# A nanobody against a Spirochaetota 8-oxo-dGTP diphosphatase

Target, 8-oxo-dGTP diphosphatase from a Spirochaetota bacterium: MERRSVAGIVVCKEKVLIGKRKPGGPIGLLWEFPGGKVEDGESDAEALHREFLEEFDVEVKPLCPLGSSKFQSSSGERILTAWLVAVKEGAEFVLKEHSRIAWVLPQDLGEVDLADSDKKLLPILLQSLQKALGQSCVFS

Starting nanobody, numbered sequentially along its chain: EVQLVESGGGLVQAGGSLRLSCVASGIDIEDRFLAWYRQPPGNERDWVATIIDDREYYADSVKGRFTVSRDNAKNTLYLQMNSLEPEDTATYYCWDGYNNIWGQGTLVTVSS

Structure prediction before any mutation:
Amino acid sequence: MERRSVAGIVVCKEKVLIGKRKPGGPIGLLWEFPGGKVEDGESDAEALHREFLEEFDVEVKPLCPLGSSKFQSSSGERILTAWLVAVKEGAEFVLKEHSRIAWVLPQDLGEVDLADSDKKLLPILLQSLQKALGQSCVFS
Amino acid sequence: EVQLVESGGGLVQAGGSLRLSCVASGIDIEDRFLAWYRQPPGNERDWVATIIDDREYYADSVKGRFTVSRDNAKNTLYLQMNSLEPEDTATYYCWDGYNNIWGQGTLVTVSS
Repeated sequence: MERRSVAGIVVCKEKVLIGKRKPGGPIGLLWEFPGGKVEDGESDAEALHREFLEEFDVEVKPLCPLGSSKFQSSSGERILTAWLVAVKEGAEFVLKEHSRIAWVLPQDLGEVDLADSDKKLLPILLQSLQKALGQSCVFS
Repeated sequence: EVQLVESGGGLVQAGGSLRLSCVASGIDIEDRFLAWYRQPPGNERDWVATIIDDREYYADSVKGRFTVSRDNAKNTLYLQMNSLEPEDTATYYCWDGYNNIWGQGTLVTVSS
């Protein structure tokens, strides 16, 4: 079985959410699309819902995948799948595991110091985001 | 005004096949971000399949059995459903991911 990770892509007013992890983790001071590992017995959608609650105290509705890429972790090869997610209008992100968040235009993501896994995802993610940039930040 | 109209649902025996259609008006579906969702009776709407440009994504529960496609000339999105199981019983919805517009749905009932 391939090991799976998920990233939640929150789009609002043509910008996407990125977060900078607190020091001490594997990706340390790098930026990422928030997410994490899919646990045994979880679907990708369930993992995203759990990760956003754990990391931000925010409920999200995962909508659909936008792309995937493979990357190497300390435990071997993993697949990172980006999902478009909806958040409630006015959601407040409590930074439980991140030191910062930022909203970035997709065309500027190439300038961001992203974690390697997220950087590898970027080409296919940008193709998908071009088709989704009008979306609201609200639950559907 | 953008409208999506699904059709092709009905009653089918387990192991059978159905092809759903979603006819779009007010947009061209070419190169659009389009998806199928389904809502089983008494449950929330679940993602089934997505087509973005030439890329297709499928929920694990339908991989190898369902195929999403589009016919630009007919402005129609399709979902070919093979090897149907009772768990596939649901109302199926077409979704335009750019405009966040849903169709009315078409009911698929798979009998055992």

All structures and binding outcomes here are computed predictions, and none was checked by experiment.

## 1. I52F

Binder Ile52, in CDR2, rested against target Leu66 and Ser128. With phenylalanine in its place, computed binding fell sharply and no reliable complex emerged. The ring may have been too bulky for the space. The starting design remained the parent.

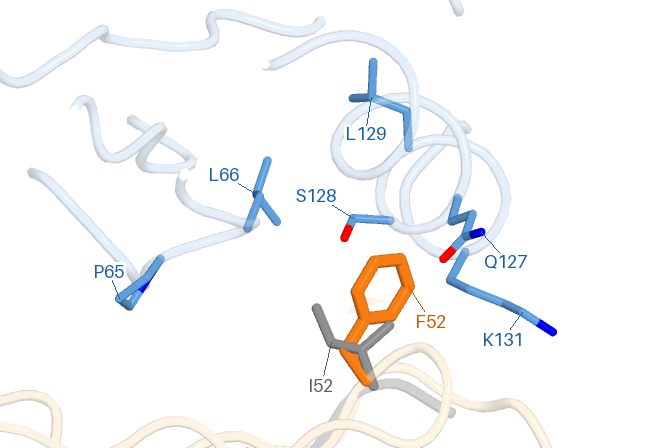
I52F overlaid on the parent's pose near target Leu66 and Ser128, with the old side chain gray, the new one orange and target residues blue. Dashes in these pictures mark polar contacts in a single prediction; the text follows the consensus of the predictions, so the two can differ.

## 2. F33I

In CDR1, Phe33 touched target Cys64, Leu66, Lys131 and Ala132. Isoleucine raised computed binding, and this design became the parent. Ile33 kept only the Lys131 contact, and binder Tyr37 stopped packing against target Leu63. These losses did not explain the gain, though a smaller hydrophobic group may have seated more easily.

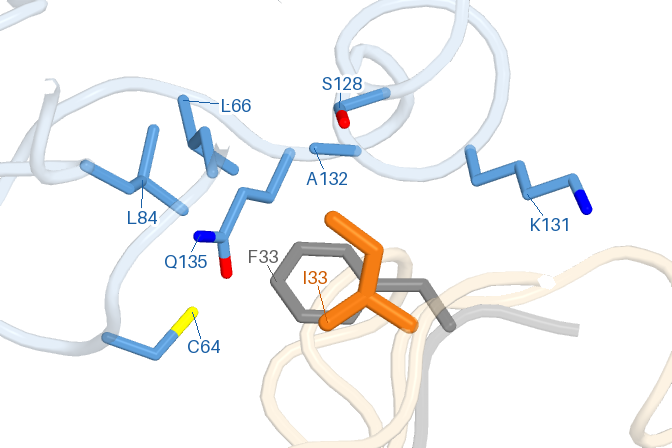
F33I among target Cys64, Leu66, Lys131 and Ala132.

## 3. D53N

Asp53 of CDR2 formed a salt bridge with target Lys131. Changing it to asparagine sent computed binding far down, leaving no credible pose, and the mutation was dropped. The neutral amide could not preserve the ion pair, on which this parent may have relied.

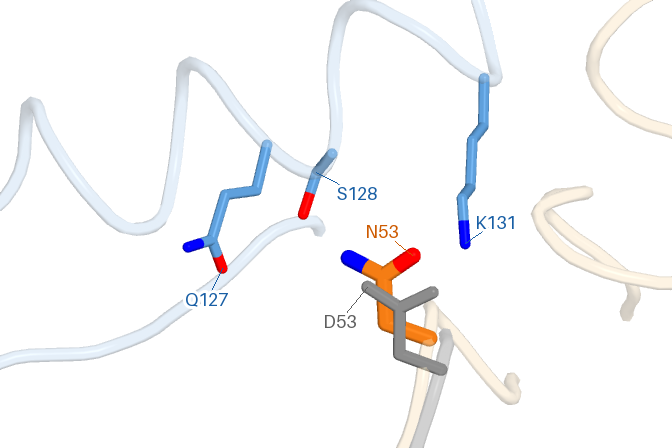
D53N superimposed on the parent's pose beside target Gln127, Ser128 and Lys131.

## 4. I33Y

The parent's Ile33 lay against target Lys131. Tyrosine brought a steep drop in computed binding, so isoleucine stayed. The model could not place the nanobody with confidence. Since phenylalanine had been accommodated here, the added hydroxyl was a plausible culprit, through crowding or burial without a partner.

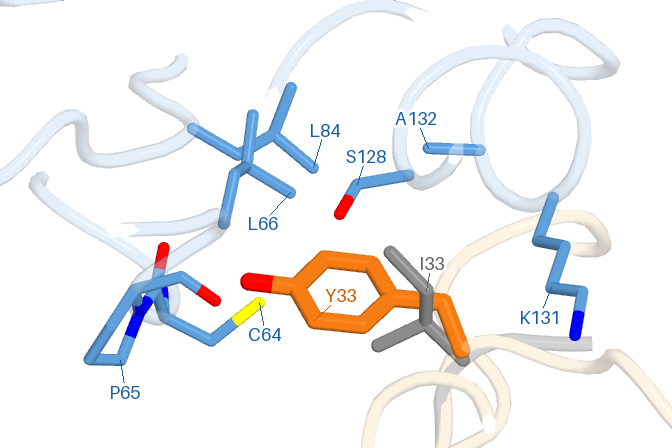
I33Y overlaid on the parent's pose near target Cys64, Leu66 and Lys131.

## 5. D53E

Glutamate lengthened binder Asp53, the salt-bridge partner of target Lys131, by one methylene. Computed binding went down heavily, and the parent was kept. Glu53 still paired with Lys131 and also packed against it and target Gln127, so the contacts offered no clear explanation. Charge alone was evidently not enough.

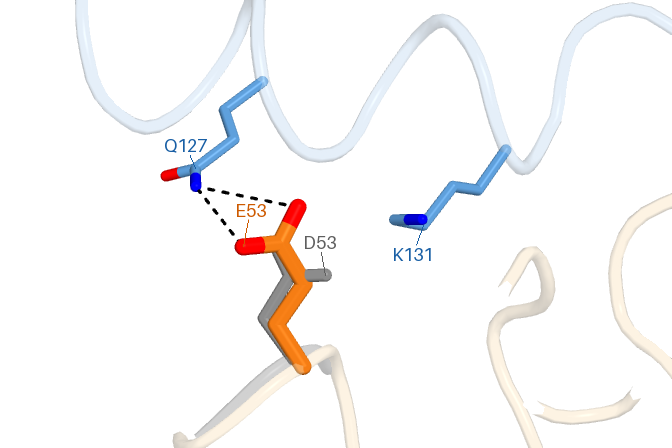
D53E beside target Gln127 and Lys131.

## 6. R55Q

Arg55 in CDR2 hydrogen-bonded to target Ser128 and the Leu66 backbone, and leaned on Ile124. With glutamine, computed binding went up, giving a new parent. Gln55 made no persistent contact, but binder Tyr57 gained a hydrogen bond to the backbone of target Ser68. Removing a long, charged side chain may have let the loop settle better.

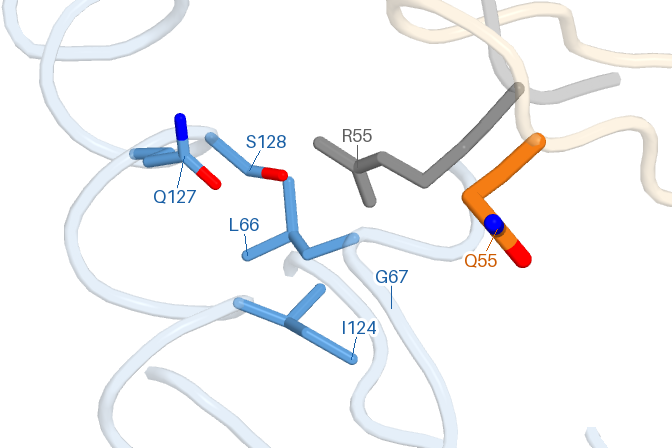
R55Q near target Leu66, Ile124 and Ser128.

## 7. Y57K/Y98F

Besides bonding to target Ser68, binder Tyr57 covered Pro65 and Gly67, while Tyr98 in CDR3 touched target Lys131, Ala132 and Gly134. Replacing them with lysine and phenylalanine, respectively, cut computed binding severely, and neither was retained. No dependable pose was found. Lysine would replace a flat packing surface with a flexible, charged chain, but the two mutations' effects could not be separated.

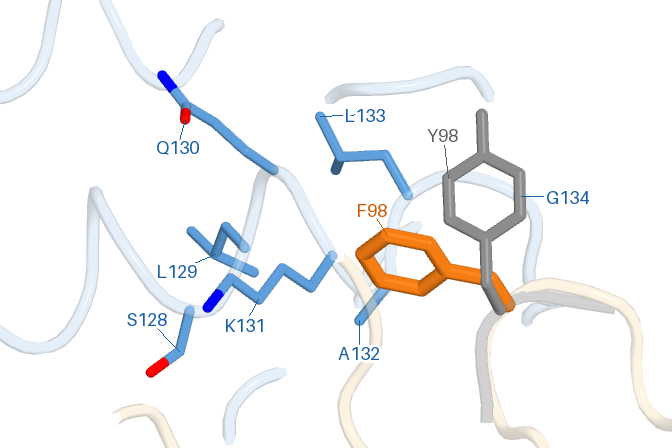
Y98F superimposed on the parent's pose near target Lys131, Ala132 and Gly134.

## 8. D53N

Asparagine again replaced Asp53 and its salt bridge to target Lys131, now in the parent carrying Gln55. Computed binding dropped a long way, and the parent stood. The nanobody shifted, leaving Asn53 grazing target Arg4 and binder Ile52 separated from target Leu66. The ion pair had probably helped hold this parent in position.

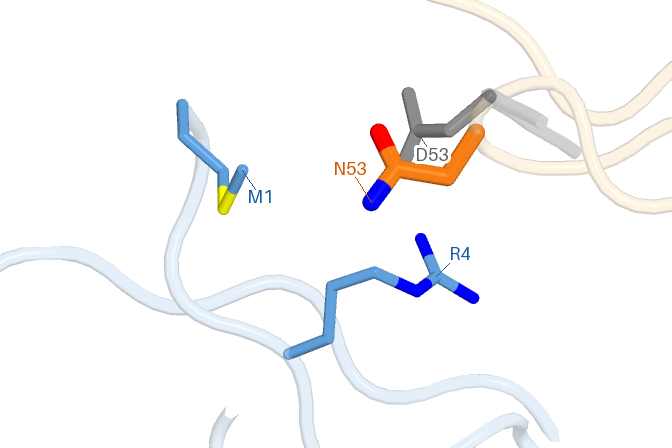
D53N near target Met1 and Arg4, with the old binder overlaid on the new pose.

## 9. D53N/Y57F

This design altered both Asp53, paired with target Lys131, and Tyr57, which lay over target Pro65 and Gly67 and bonded to the Ser68 backbone. Computed binding rose, and both mutations were carried forward.

Asn53 hydrogen-bonded to target Ser128 and Lys131, and Phe57 packed against Pro65, Gly67, Ser68 and Thr81. Binder Gln55 took over the bond to the Ser68 backbone, and Ile52 reached target Lys131. Only the hydroxyl at position 57 distinguished this design from the previous one, so its removal apparently allowed an arrangement in which asparagine was useful. Y57F was never tested with Asp53.

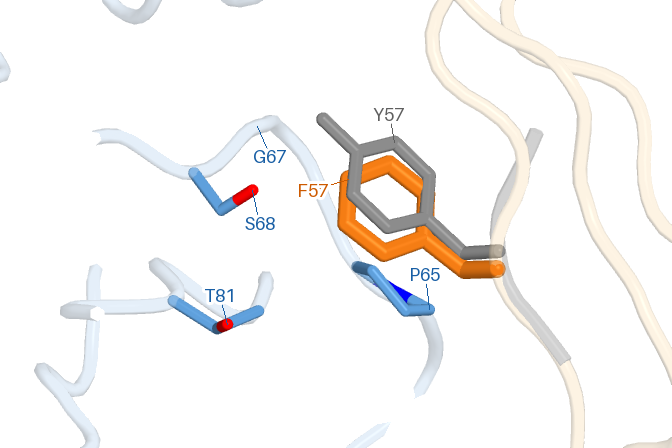
Y57F against target Pro65, Gly67, Ser68 and Thr81.

## 10. Y98G

The ring of binder Tyr98 sat against target Lys131, Ala132 and Gly134. Removing the side chain pushed computed binding up, and the glycine design became the parent.

Gly98 formed backbone-to-backbone hydrogen bonds with target Gly134 and Gln135, as did binder Asp31 with target Ala132. Binder Ile33 exchanged its contact with Ala132 for one with Leu133, and binder Arg70 no longer sat near the like-charged target Lys131. Glycine probably supplied the room and flexibility for the main chains to meet.

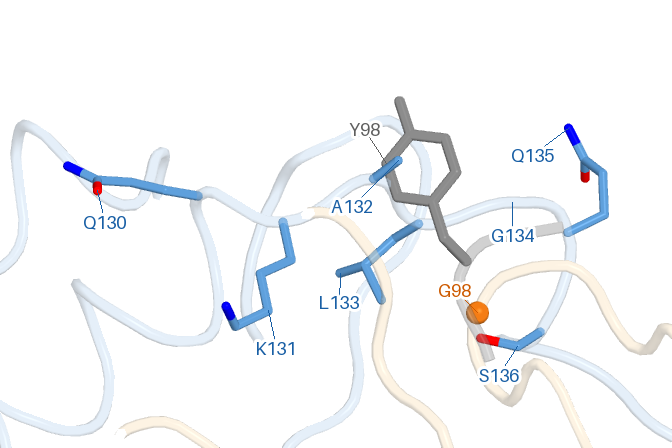
Y98G beside the target stretch from Gln130 to Ser136.

## 11. T50L

Thr50 in CDR2 only brushed target Cys64 and Pro65. Leucine lowered computed binding drastically, with no convincing complex, and was discarded. Light contact did not necessarily mean there was space for a larger group.

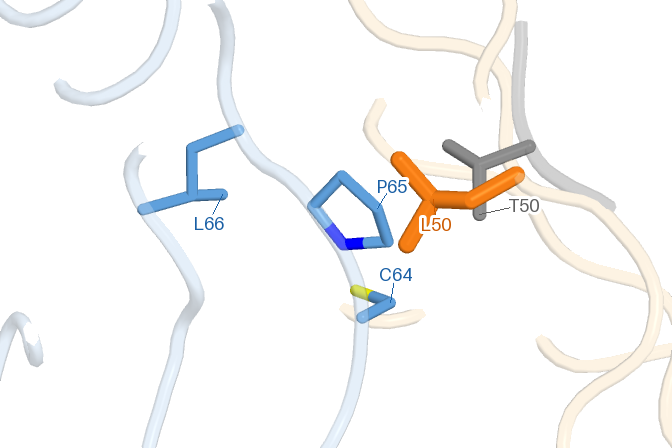
T50L overlaid on the parent's pose near target Cys64, Pro65 and Leu66.

## 12. N53I

By now, binder Asn53 packed against target Ile124 and Gln127 and hydrogen-bonded to Gln127, Ser128 and Lys131. On substitution with isoleucine, computed binding went down, so asparagine stayed. Ile53 touched Ile124, Gln127 and Lys131, but its hydrocarbon side chain could not replace the amide's hydrogen bonds, the likely cost. In CDR1, Asp31 also lost its bond to target Ala132, and Ile33 moved from Leu133 to Ala132.

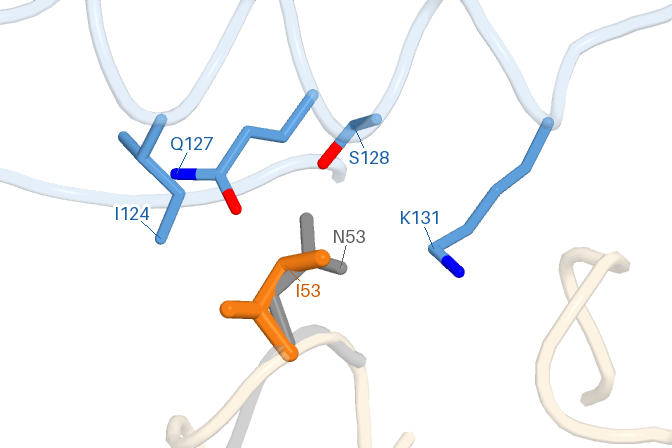
N53I against target Ile124, Gln127, Ser128 and Lys131.

## 13. F57T

Binder Phe57 spanned target Pro65, Gly67, Ser68 and Thr81. Threonine produced a large fall in computed binding and was not adopted. It reached only Pro65, suggesting that this patch needed a broad ring. Binder Asp31 again lost its backbone bond, and Ile33 traded target Leu66 and Leu133 for Ala132.

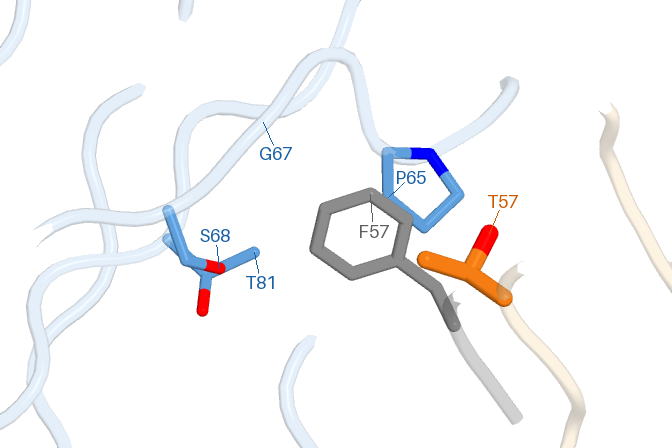
F57T near target Pro65, Gly67, Ser68 and Thr81.

## 14. I33D/F57H

Aspartate replaced binder Ile33, which touched target Leu66, Lys131 and Leu133, while histidine replaced Phe57 on the patch around target Pro65. Computed binding plunged, no trustworthy pose remained, and the parent was unchanged. Both mutations made nonpolar packing groups more polar, and either or both could have been responsible.

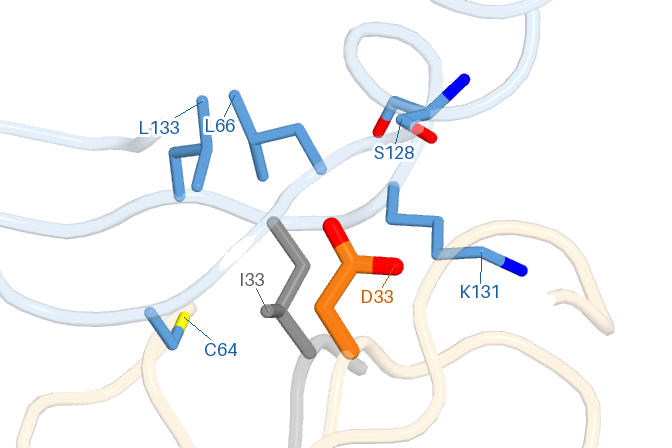
I33D superimposed on the parent's pose near target Leu66, Lys131 and Leu133.

## 15. G98D

Binder Gly98 paired through its backbone with target Gly134 and Gln135. With aspartate, computed binding was much lower, and glycine was kept. Asp98 packed against target Lys131 without a salt bridge, and the pairing disappeared. So did the backbone bonds from binder Glu30 and Asp31 to target Lys131 and Ala132, and Ile33's contact with Leu133. Like tyrosine, aspartate seemed to keep the main chains apart.

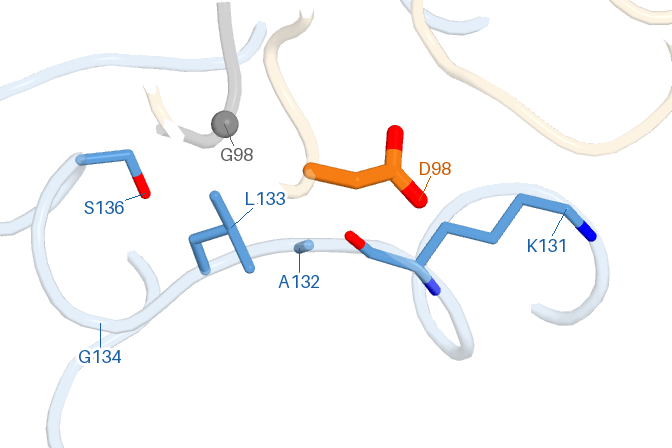
G98D near target Lys131, Ala132 and Gly134.

## 16. T50I

Binder Thr50, at the fringe of target Cys64 and Pro65, was changed to isoleucine, which shares its β-branching. Computed binding went down steeply, no pose could be assigned confidently, and threonine remained. Together with T50L, this suggested a need for threonine's small size, its hydroxyl or both.

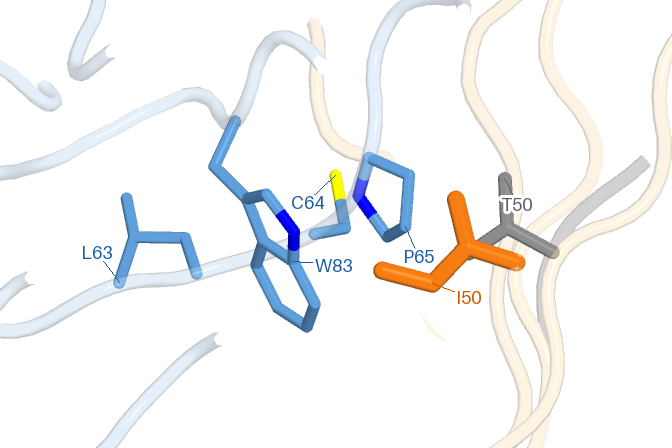
T50I overlaid on the parent's pose near target Leu63, Cys64, Pro65 and Trp83.

## 17. D31F

Asp31 in CDR1 made a backbone-to-backbone hydrogen bond with target Ala132. Phenylalanine drove computed binding far below that of the parent, which was retained. Phe31 merely skimmed target Lys131, the backbone bond was gone, and binder Ile33 lost target Leu66. The ring may have disturbed the loop shape that presented the backbone.

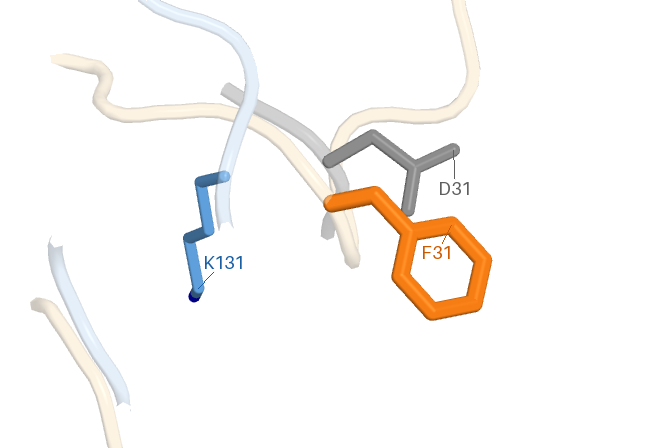
D31F beside target Lys131.

## What the target wants

Design 10, carrying F33I/D53N/R55Q/Y57F/Y98G, was the best overall. Its interface was confidently modelled, and its computed binding was far above that of the starting design.

Final nanobody: EVQLVESGGGLVQAGGSLRLSCVASGIDIEDRILAWYRQPPGNERDWVATIINDQEFYADSVKGRFTVSRDNAKNTLYLQMNSLEPEDTATYYCWDGGNNIWGQGTLVTVSS

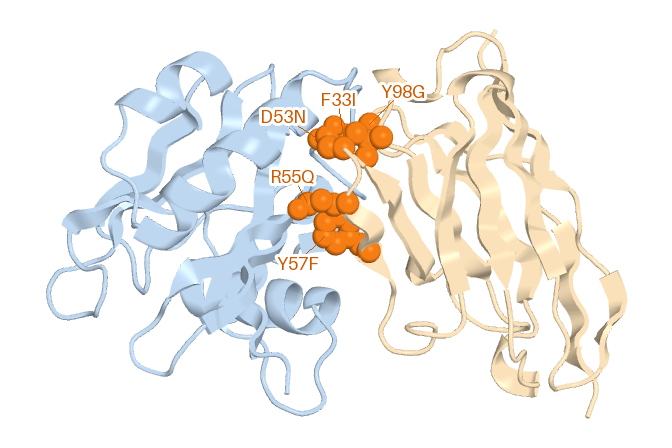
The final complex, with the target pale blue, the binder pale orange and side chains that differ from the start shown as orange spheres.

The predictions favored nonpolar cover over the target strand from Leu63 to Ser68. Binder Phe57 supplied a flat ring, Ile33 and Ile52 met Leu66, and Trp47 and Trp95 packed around Cys64. Binder Tyr37 and Gln55 hydrogen-bonded to the strand's backbone, while Asp60 and Lys63 formed salt bridges with target Arg4 and Glu2. The two tryptophans, Tyr37 and these charged residues were never varied.

At the target helix bearing Gln127 and Ser128, the predictions favored a short, polar side chain at binder position 53, with asparagine succeeding only alongside Phe57. Glutamine was preferred to arginine at 55. Along the target loop from Lys131 to Gln135, they favored backbone pairing, with glycine at binder position 98 and aspartate kept at 31.

The changes to avoid, by these predictions, were added bulk at binder positions 31, 50 and 52, tyrosine at 33, glutamate or isoleucine at 53, a small side chain in place of the ring at 57, and a side chain at 98 that obstructed the meeting of the backbones.